Mutating a nanobody against a RelE/ParE family toxin

The target was a bacterial type II toxin-antitoxin system toxin of the RelE/ParE family.

Target sequence: MNGWQLRFDKKAFRSLEKLSKPDRLRVRRFVDERLLSMDNPRALGKPLTGGLSGLWRYRIGNIRLVAQIRDDELIILVLKLGHRKEIYR

Starting nanobody, numbered sequentially along the chain: QVQLQESGGGLVQAGGSLRLSCAASGNHPGFHFMGWYRQAPGKEREFVAAIQSNGFTFYADSVKGRFTISRDNAKNTVYLQMNSLKPEDTAVYYCASDFLDYWGQGTQVTVSS

Backbone model:
């Protein structure tokens, strides 16, 4: 089965822990129903530039998810997660 | 719809070992991660360890090298092997799953000196 899998790095995982329960549910729904259900995980995101070049940003209401996409492993590695004002620092 | 059941807690002397289990039941397409948290009386709940569906693990610094988290996907069960236990490891240990939406009822671990 060649499906995309989600992985969190430690910092992103700690950020997930700090989200409210409603926000965590929104992220879970986006991941399960939108992001991982598609053949192209880039379709729902925007590429970042500058110091974050090569990474992808996703919008989930007021929550931003920044990920590295590893095509050879079929892994979406979440590097940052949180409200938009907290992500771009 | 998902239920988590911890087991394996108890009383153990310092330096000893315990193995905690967390069995998940209910209709869920699969877990992105499962983990363990603990809470001592009068203290805030703290992270202990987590394992992701691809086997990648995280540990709190206080338990790294002493605790090992593992997963049996066929049984939807996560284990926490706790070695070299110290009195400060005394707490109620809680299992949590996917985006911290589901929590078990907790299992008491008491480490005597």
């Amino acid at each position: 089965m060649n499906g995309w899998q989600l992985r969190f790095d430690k910092k992103a995982f700690r950020s997930l822990e700090k989200l409210s329960k409603p926000d965590r549910l929104r992220v879970r729904r986006f991941v399960d129903e939108r992001l991982l259900s598609m053949d192209n995980p880039r379709a729902l995101g925007k590429p970042l530039t500058g110091g974050l070049s090569g990474l992808w940003r996703y919008r989930i209401g007021n929550i931003r998810l920044v990920a590295q996409i590893r095509d050879d492993e079929l892994i979406i590695l979440v590097l940052k997660l949180g409200h938009r004002k907290e992500i771009y620092r | 719809q998902v239920q988590l059941q911890e087991s394996g807690g108890g009383l153990v002397q310092a330096g000893g070992s315990l193995r905690l289990s967390c069995a998940a039941s209910g209709n869920h397409p699969g877990f992105h991660f499962m983990g363990w948290y603990r809470q001592a009386p009068g203290k805030e709940r703290e992270f202990v360890a987590a394992i992701q569906s691809n086997g990648f693990t995280f540990y709190a610094d206080s338990v790294k090298g002493r605790f090992t988290i593992s997963r049996d996907n066929a049984k939807n069960t996560v284990y926490l092997q706790m070695n070299s236990l110290k009195p400060e490891d005394t707490a109620v240990y809680y299992c949590a799953s996917d985006f911290l939406d589901y929590w078990g009822q907790g299992t008491q671990v008491t480490v005597s000196s």

Nothing here was measured: every structure and every effect on binding is a computed prediction.

The first mutant combined G30R in the nanobody's CDR1 with N54G in CDR2. G30 had no steady target contact, while N54 rested against target R7. The predicted grip tightened, and this became the running best. R30 hydrogen-bonded to the backbone of target W4, and G54 only grazed target Q5. The new bond or a more flexible CDR2 may have helped, but the two mutations were not separated.

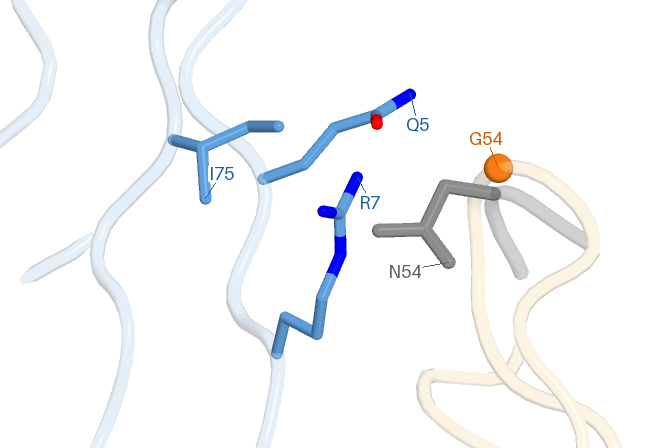
N54G near target Q5, R7 and I75, with the old side chain gray, the new one orange and target residues blue. Only one of the repeated predictions is pictured each time, with dashes for its possible hydrogen bonds; the text goes by what most predictions agree on, which may be fewer bonds.

Next came P29G and F58L. P29 in CDR1 had no stable contact, and F58 in CDR2 lay against target D9, K10 and F13. Modelled binding stayed where it was. L58 kept K10 and F13, and binder D61 gained a salt bridge to K10, perhaps offsetting the smaller side chain.

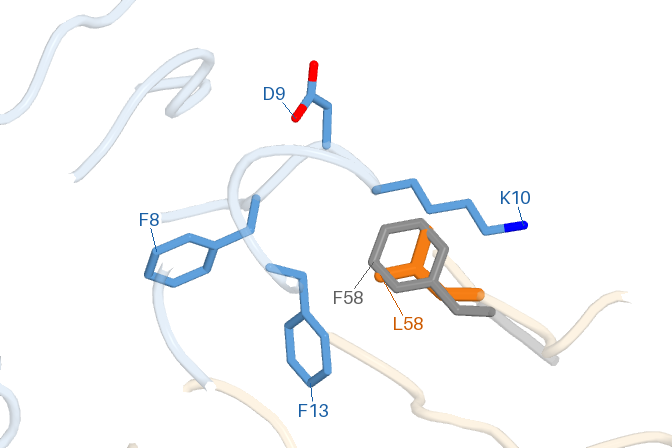
F58L with target F8, D9, K10 and F13.

R30W and Q52Y replaced the arginine bonded to target W4 and a CDR2 glutamine that touched target R7 and F8 and hydrogen-bonded to the F8 backbone. For this binder, the pair was predicted to hinder binding. W30 found no steady partner. Y52 kept the backbone bond but no longer nestled against F8, and binder A50 lost target F13. Either bulky ring could have been responsible.

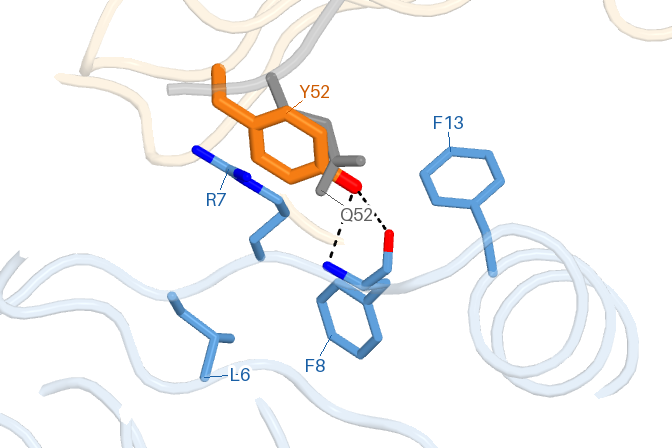
Q52Y with target L6, R7, F8 and F13.

P29S and F56E changed the noncontacting proline and a CDR2 ring that leaned on target R7. The computed grip neither tightened nor loosened. S29 made no lasting contact either, and E56 merely brushed target R7 and F8, forming no salt bridge despite its complementary charge.

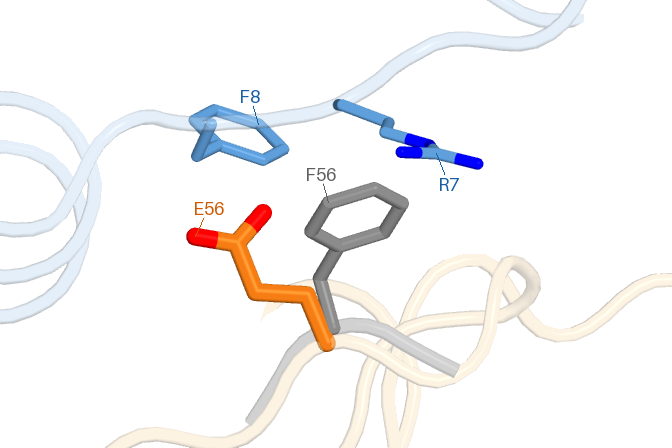
F56E with target R7 and F8.

L100D put an acid in place of a CDR3 leucine that sat against target E17 and R24. Here, predicted binding got far worse. D100 formed a salt bridge with R24 but lost E17, and binder F99 lost target V27. The bridge probably could not repay the cost of removing a hydrophobic side chain and bringing negative charge near E17.

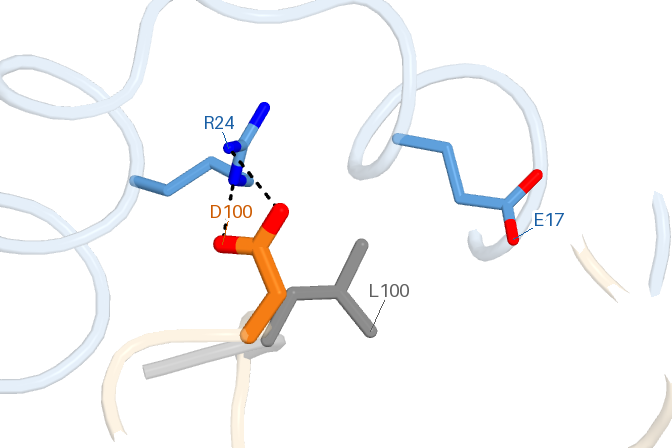
L100D with target E17 and R24.

F56E was then tried alone, again replacing the ring beside target R7. It was binding-neutral in the model. E56 only skimmed target F8, and binder R30 lost its bond to target W4, suggesting that neither the ring nor that bond was essential.

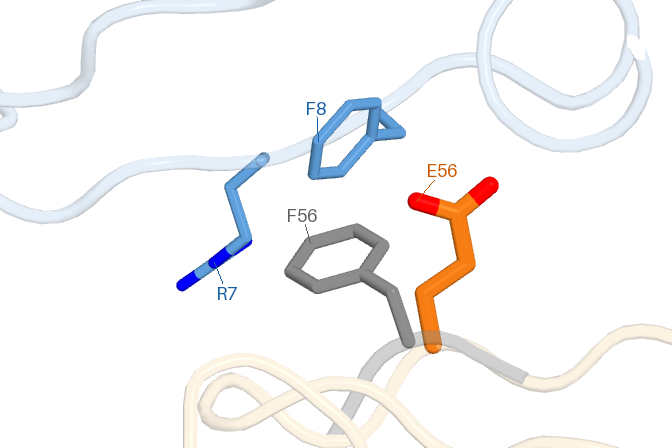
F56E with target R7 and F8.

F33L shrank a CDR1 side chain that touched target F8, F13 and L16. The expected grip was about the same. L33 reached only F13, while binder D98 gained a salt bridge to target R28, which may have compensated.

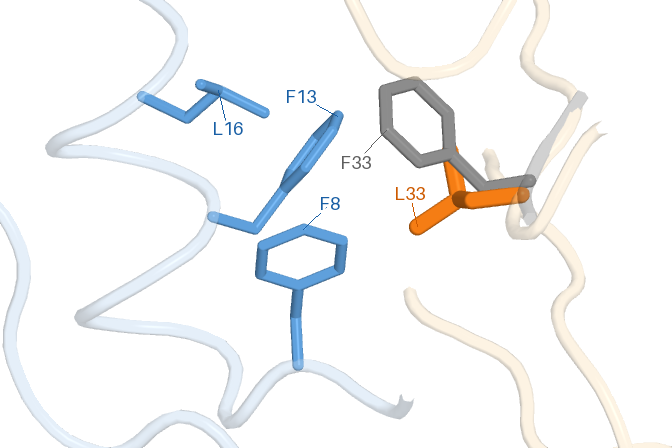
F33L with target F8, F13 and L16.

A50S and F58Y each added a hydroxyl to CDR2, where A50 touched target F13 and F58 covered D9, K10 and F13. With this pair, predicted binding got worse. S50 still met F13, but Y58 left it and hydrogen-bonded to the target backbone at F8 and K10. Polar groups may have been a poor trade for hydrophobic cover, though neither mutation was tested alone.

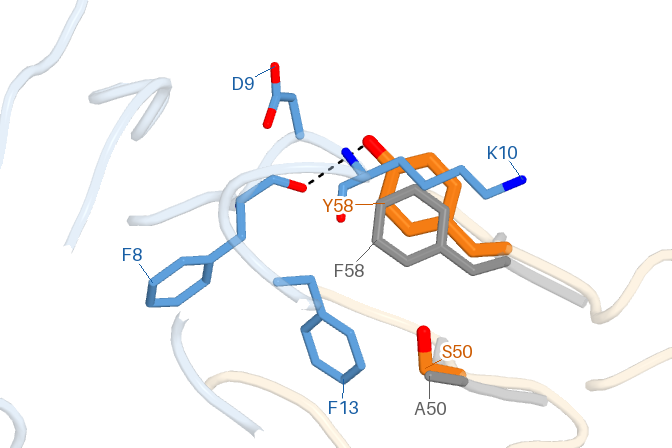
F58Y and A50S with target F8, D9, K10 and F13.

D101L replaced a CDR3 aspartate that lay against target R28 and formed a salt bridge with it. For this binder, it was predicted to help binding, and the mutant became the running best. L101 settled along target K21, R24, L25 and R28. Binder F99 also reached target V31, and the L100 backbone bonded to target R24, although R30 let go of target W4. Lysine and arginine have long hydrocarbon stems, and covering these along with L25 was probably worth more than an exposed salt bridge.

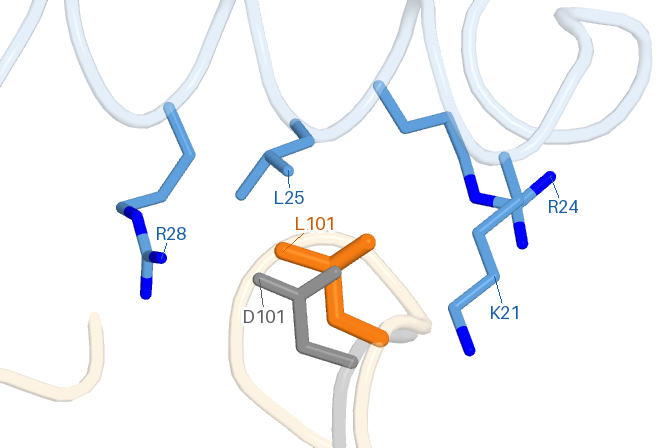
D101L with target K21, R24, L25 and R28.

D98S removed another CDR3 acid, which by now bridged to target R28 but also sat near the like charge of target D32. The modelled grip did not appreciably change. S98 hydrogen-bonded to R28, so the lost attraction and the relieved repulsion may have cancelled.

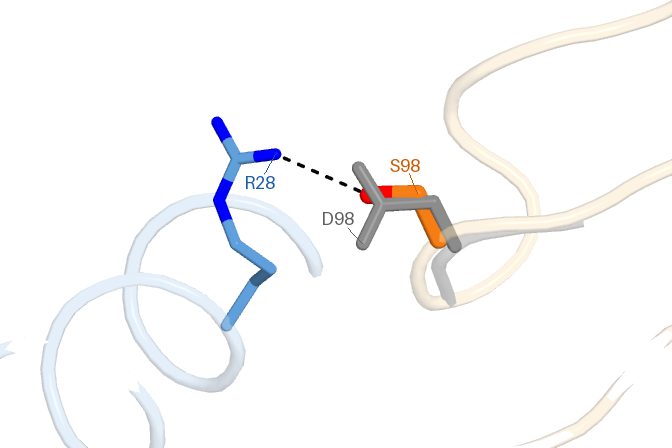
D98S with target R28.

H32F and L101M altered a CDR1 histidine hydrogen-bonded to target D32 and the newly placed leucine on target K21, R24, L25 and R28. Computed binding held level. F32 spread over target L6, V31, D32 and L36, and binder R30 bridged to D32, but M101 lost R28 and binder F99 lost V31. Gains and losses may have balanced.

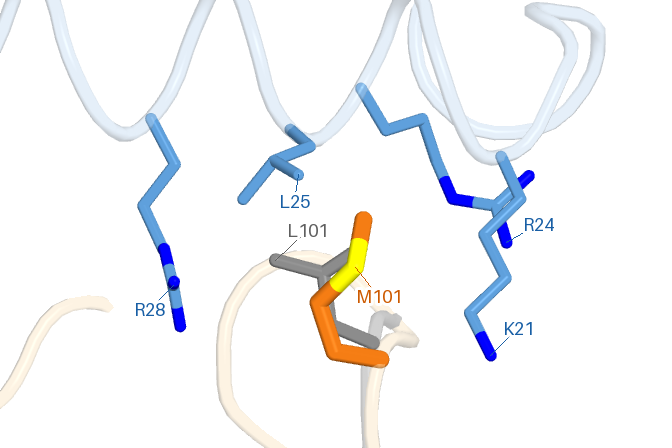
L101M with target K21, R24, L25 and R28.

A50N enlarged the small side chain facing target F13. It was predicted to be binding-neutral. N50 kept that contact, so the position apparently had room for a modest polar group.

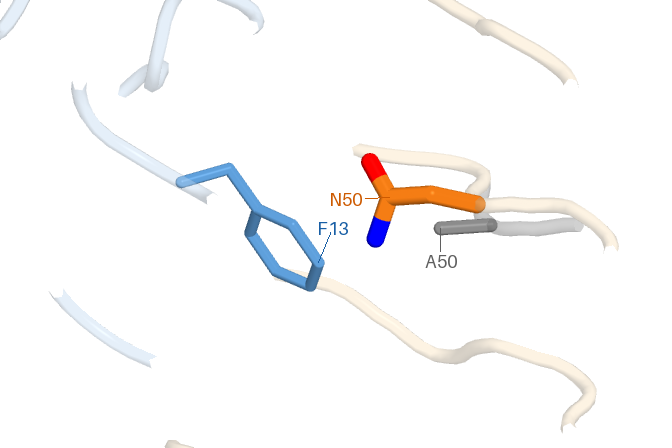
A50N with target F13.

H28T came with F58L. H28 in CDR1 lightly brushed target R28 and D32, while F58 now spanned target F8, D9, K10 and F13. The predicted grip was neither firmer nor weaker. T28 had no steady contact. As before, L58 held K10 and F13 while binder D61 bridged to K10, suggesting that leucine could stand in for the ring.

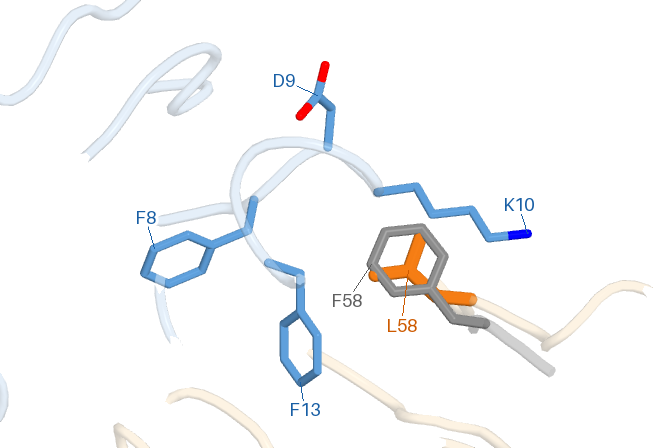
F58L with target F8, D9, K10 and F13.

F56W put a larger ring where phenylalanine met target R7. As for modelled binding, it stayed put. W56 kept R7 and added target L77, while binder S53 lost target Q5. With glutamate also tolerated, this position seemed to contribute little.

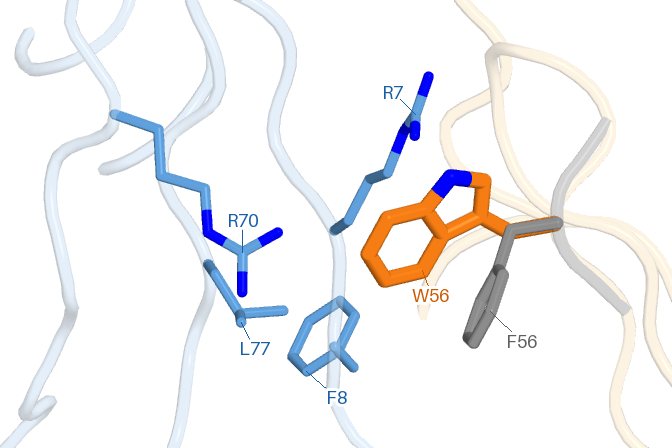
F56W with target R7, F8, R70 and L77.

S53L and L101I changed a CDR2 serine touching target Q5 and the leucine on target K21, R24, L25 and R28. Together they were neutral for predicted binding. L53 hardly reached Q5, and I101 kept all but R28, probably preserving the hydrophobic cover that mattered.

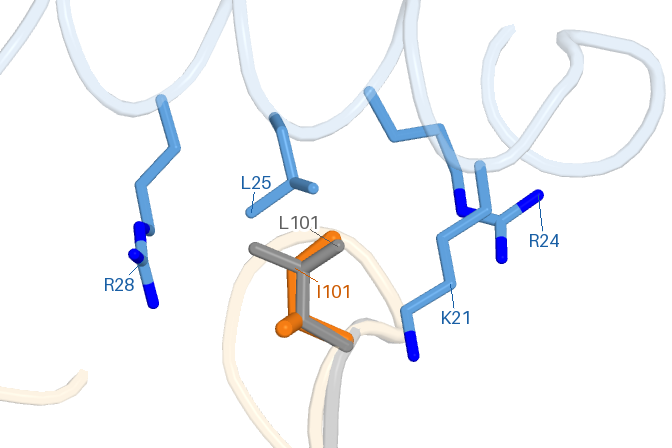
L101I with target K21, R24, L25 and R28.

F58E and L100W replaced the ring over target F8, D9, K10 and F13 and the leucine against target E17 and R24. The computed grip loosened. W100 added target F13 and L16 to the leucine's partners, but E58 touched only K10, and framework F47 of the binder lost F13. The acid may have stripped useful cover, or the tryptophan may have crowded its neighbours.

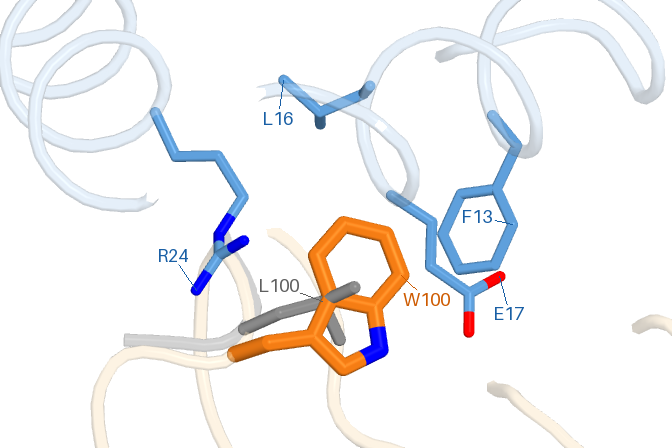
L100W with target F13, L16, E17 and R24.

F99W enlarged the CDR3 ring seated among target L6, F8, L16, V27, R28 and V31, with its backbone bonded to target R24. Predicted binding was much as before. W99 kept the same partners, so the pocket seemed to accept a bigger ring without rewarding it.

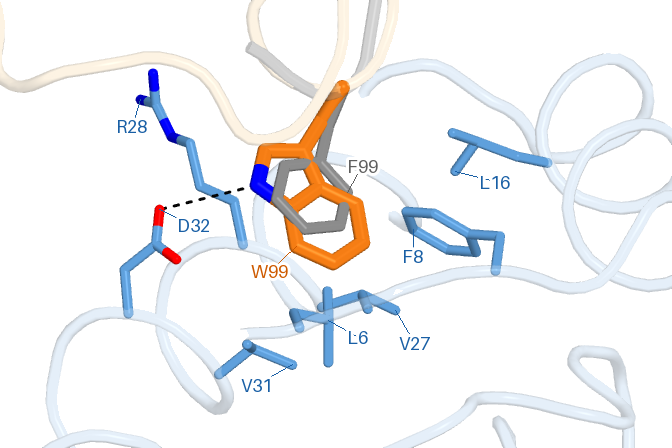
F99W with target L6, F8, L16, V27, R28, V31 and D32.

F99G removed the side chain from that same pocket. For this binder, it was predicted to hinder binding severely. G99 kept only the backbone bond to target R24, and binder L100 lost both target E17 and its own bond to R24. The ring probably both filled the pocket and steadied the loop.

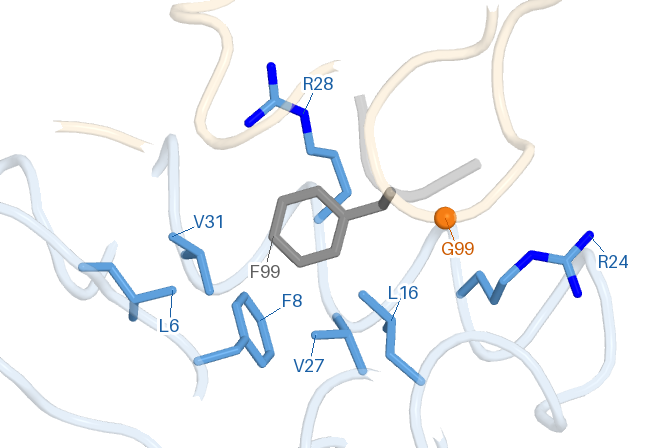
F99G with target L6, F8, L16, R24, V27, R28 and V31.

L101I was tried alone, on the leucine lying along target K21, R24, L25 and R28. The expected grip was essentially unchanged. I101 gave up R28, which binder Y102 picked up. Hydrophobic character appeared to matter more here than exact shape.

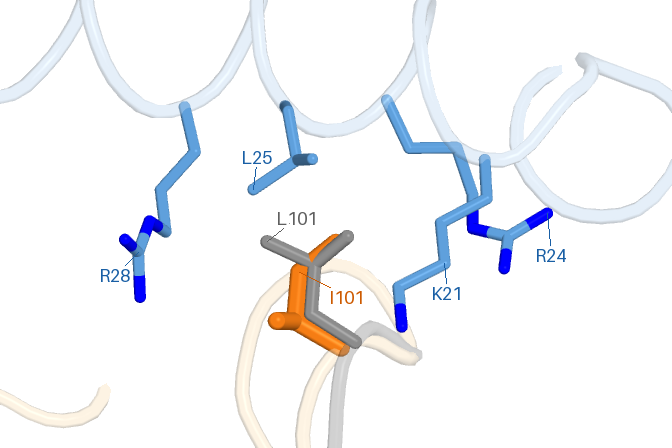
L101I with target K21, R24, L25 and R28.

The best design overall carried G30R, N54G and D101L. It had a confidently modelled interface and was predicted to bind far better than the starting nanobody.

Final sequence: QVQLQESGGGLVQAGGSLRLSCAASGNHPRFHFMGWYRQAPGKEREFVAAIQSGGFTFYADSVKGRFTISRDNAKNTVYLQMNSLKPEDTAVYYCASDFLLYWGQGTQVTVSS

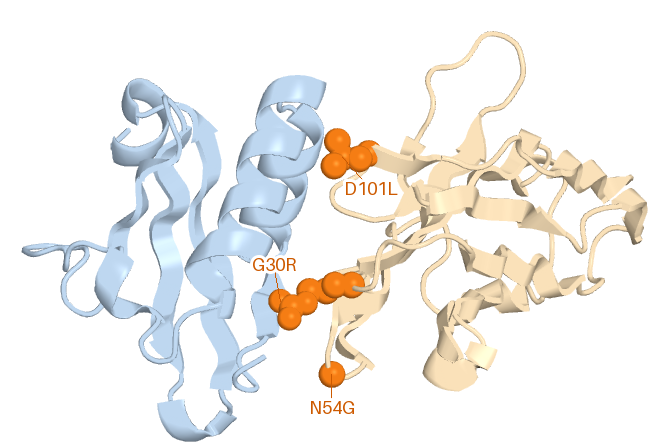
The final complex, with the target pale blue, the binder pale orange and side chains that differ from the start as orange spheres.

Against this target, the predictions favor a hydrophobic stretch of CDR3. Binder position 99 needs a large side chain, with phenylalanine and tryptophan both suiting the pocket of target L6, F8, L16, V27 and V31. Position 100 favors leucine against target E17 and R24. Position 101 favors leucine or isoleucine along target K21, R24 and L25, and methionine was tolerated in a double mutant.

Binder F33, F47, A50 and F58 form a second patch around target F13. Leucine passed at 33 and 58, whereas both mutants with a more polar residue at 58 fared worse, each alongside another mutation. Binder Q52 and Y37 add hydrogen bonds to the target's F8 backbone and E17, while positions 29, 56 and 98 appear forgiving.

The predictions argue against emptying position 99, placing aspartate at 100 or 101, or pairing bulky rings at 30 and 52. Although the target's helical face is rich in positive charge, they favor covering it with hydrophobic side chains at 100 and 101 over matching it with acids.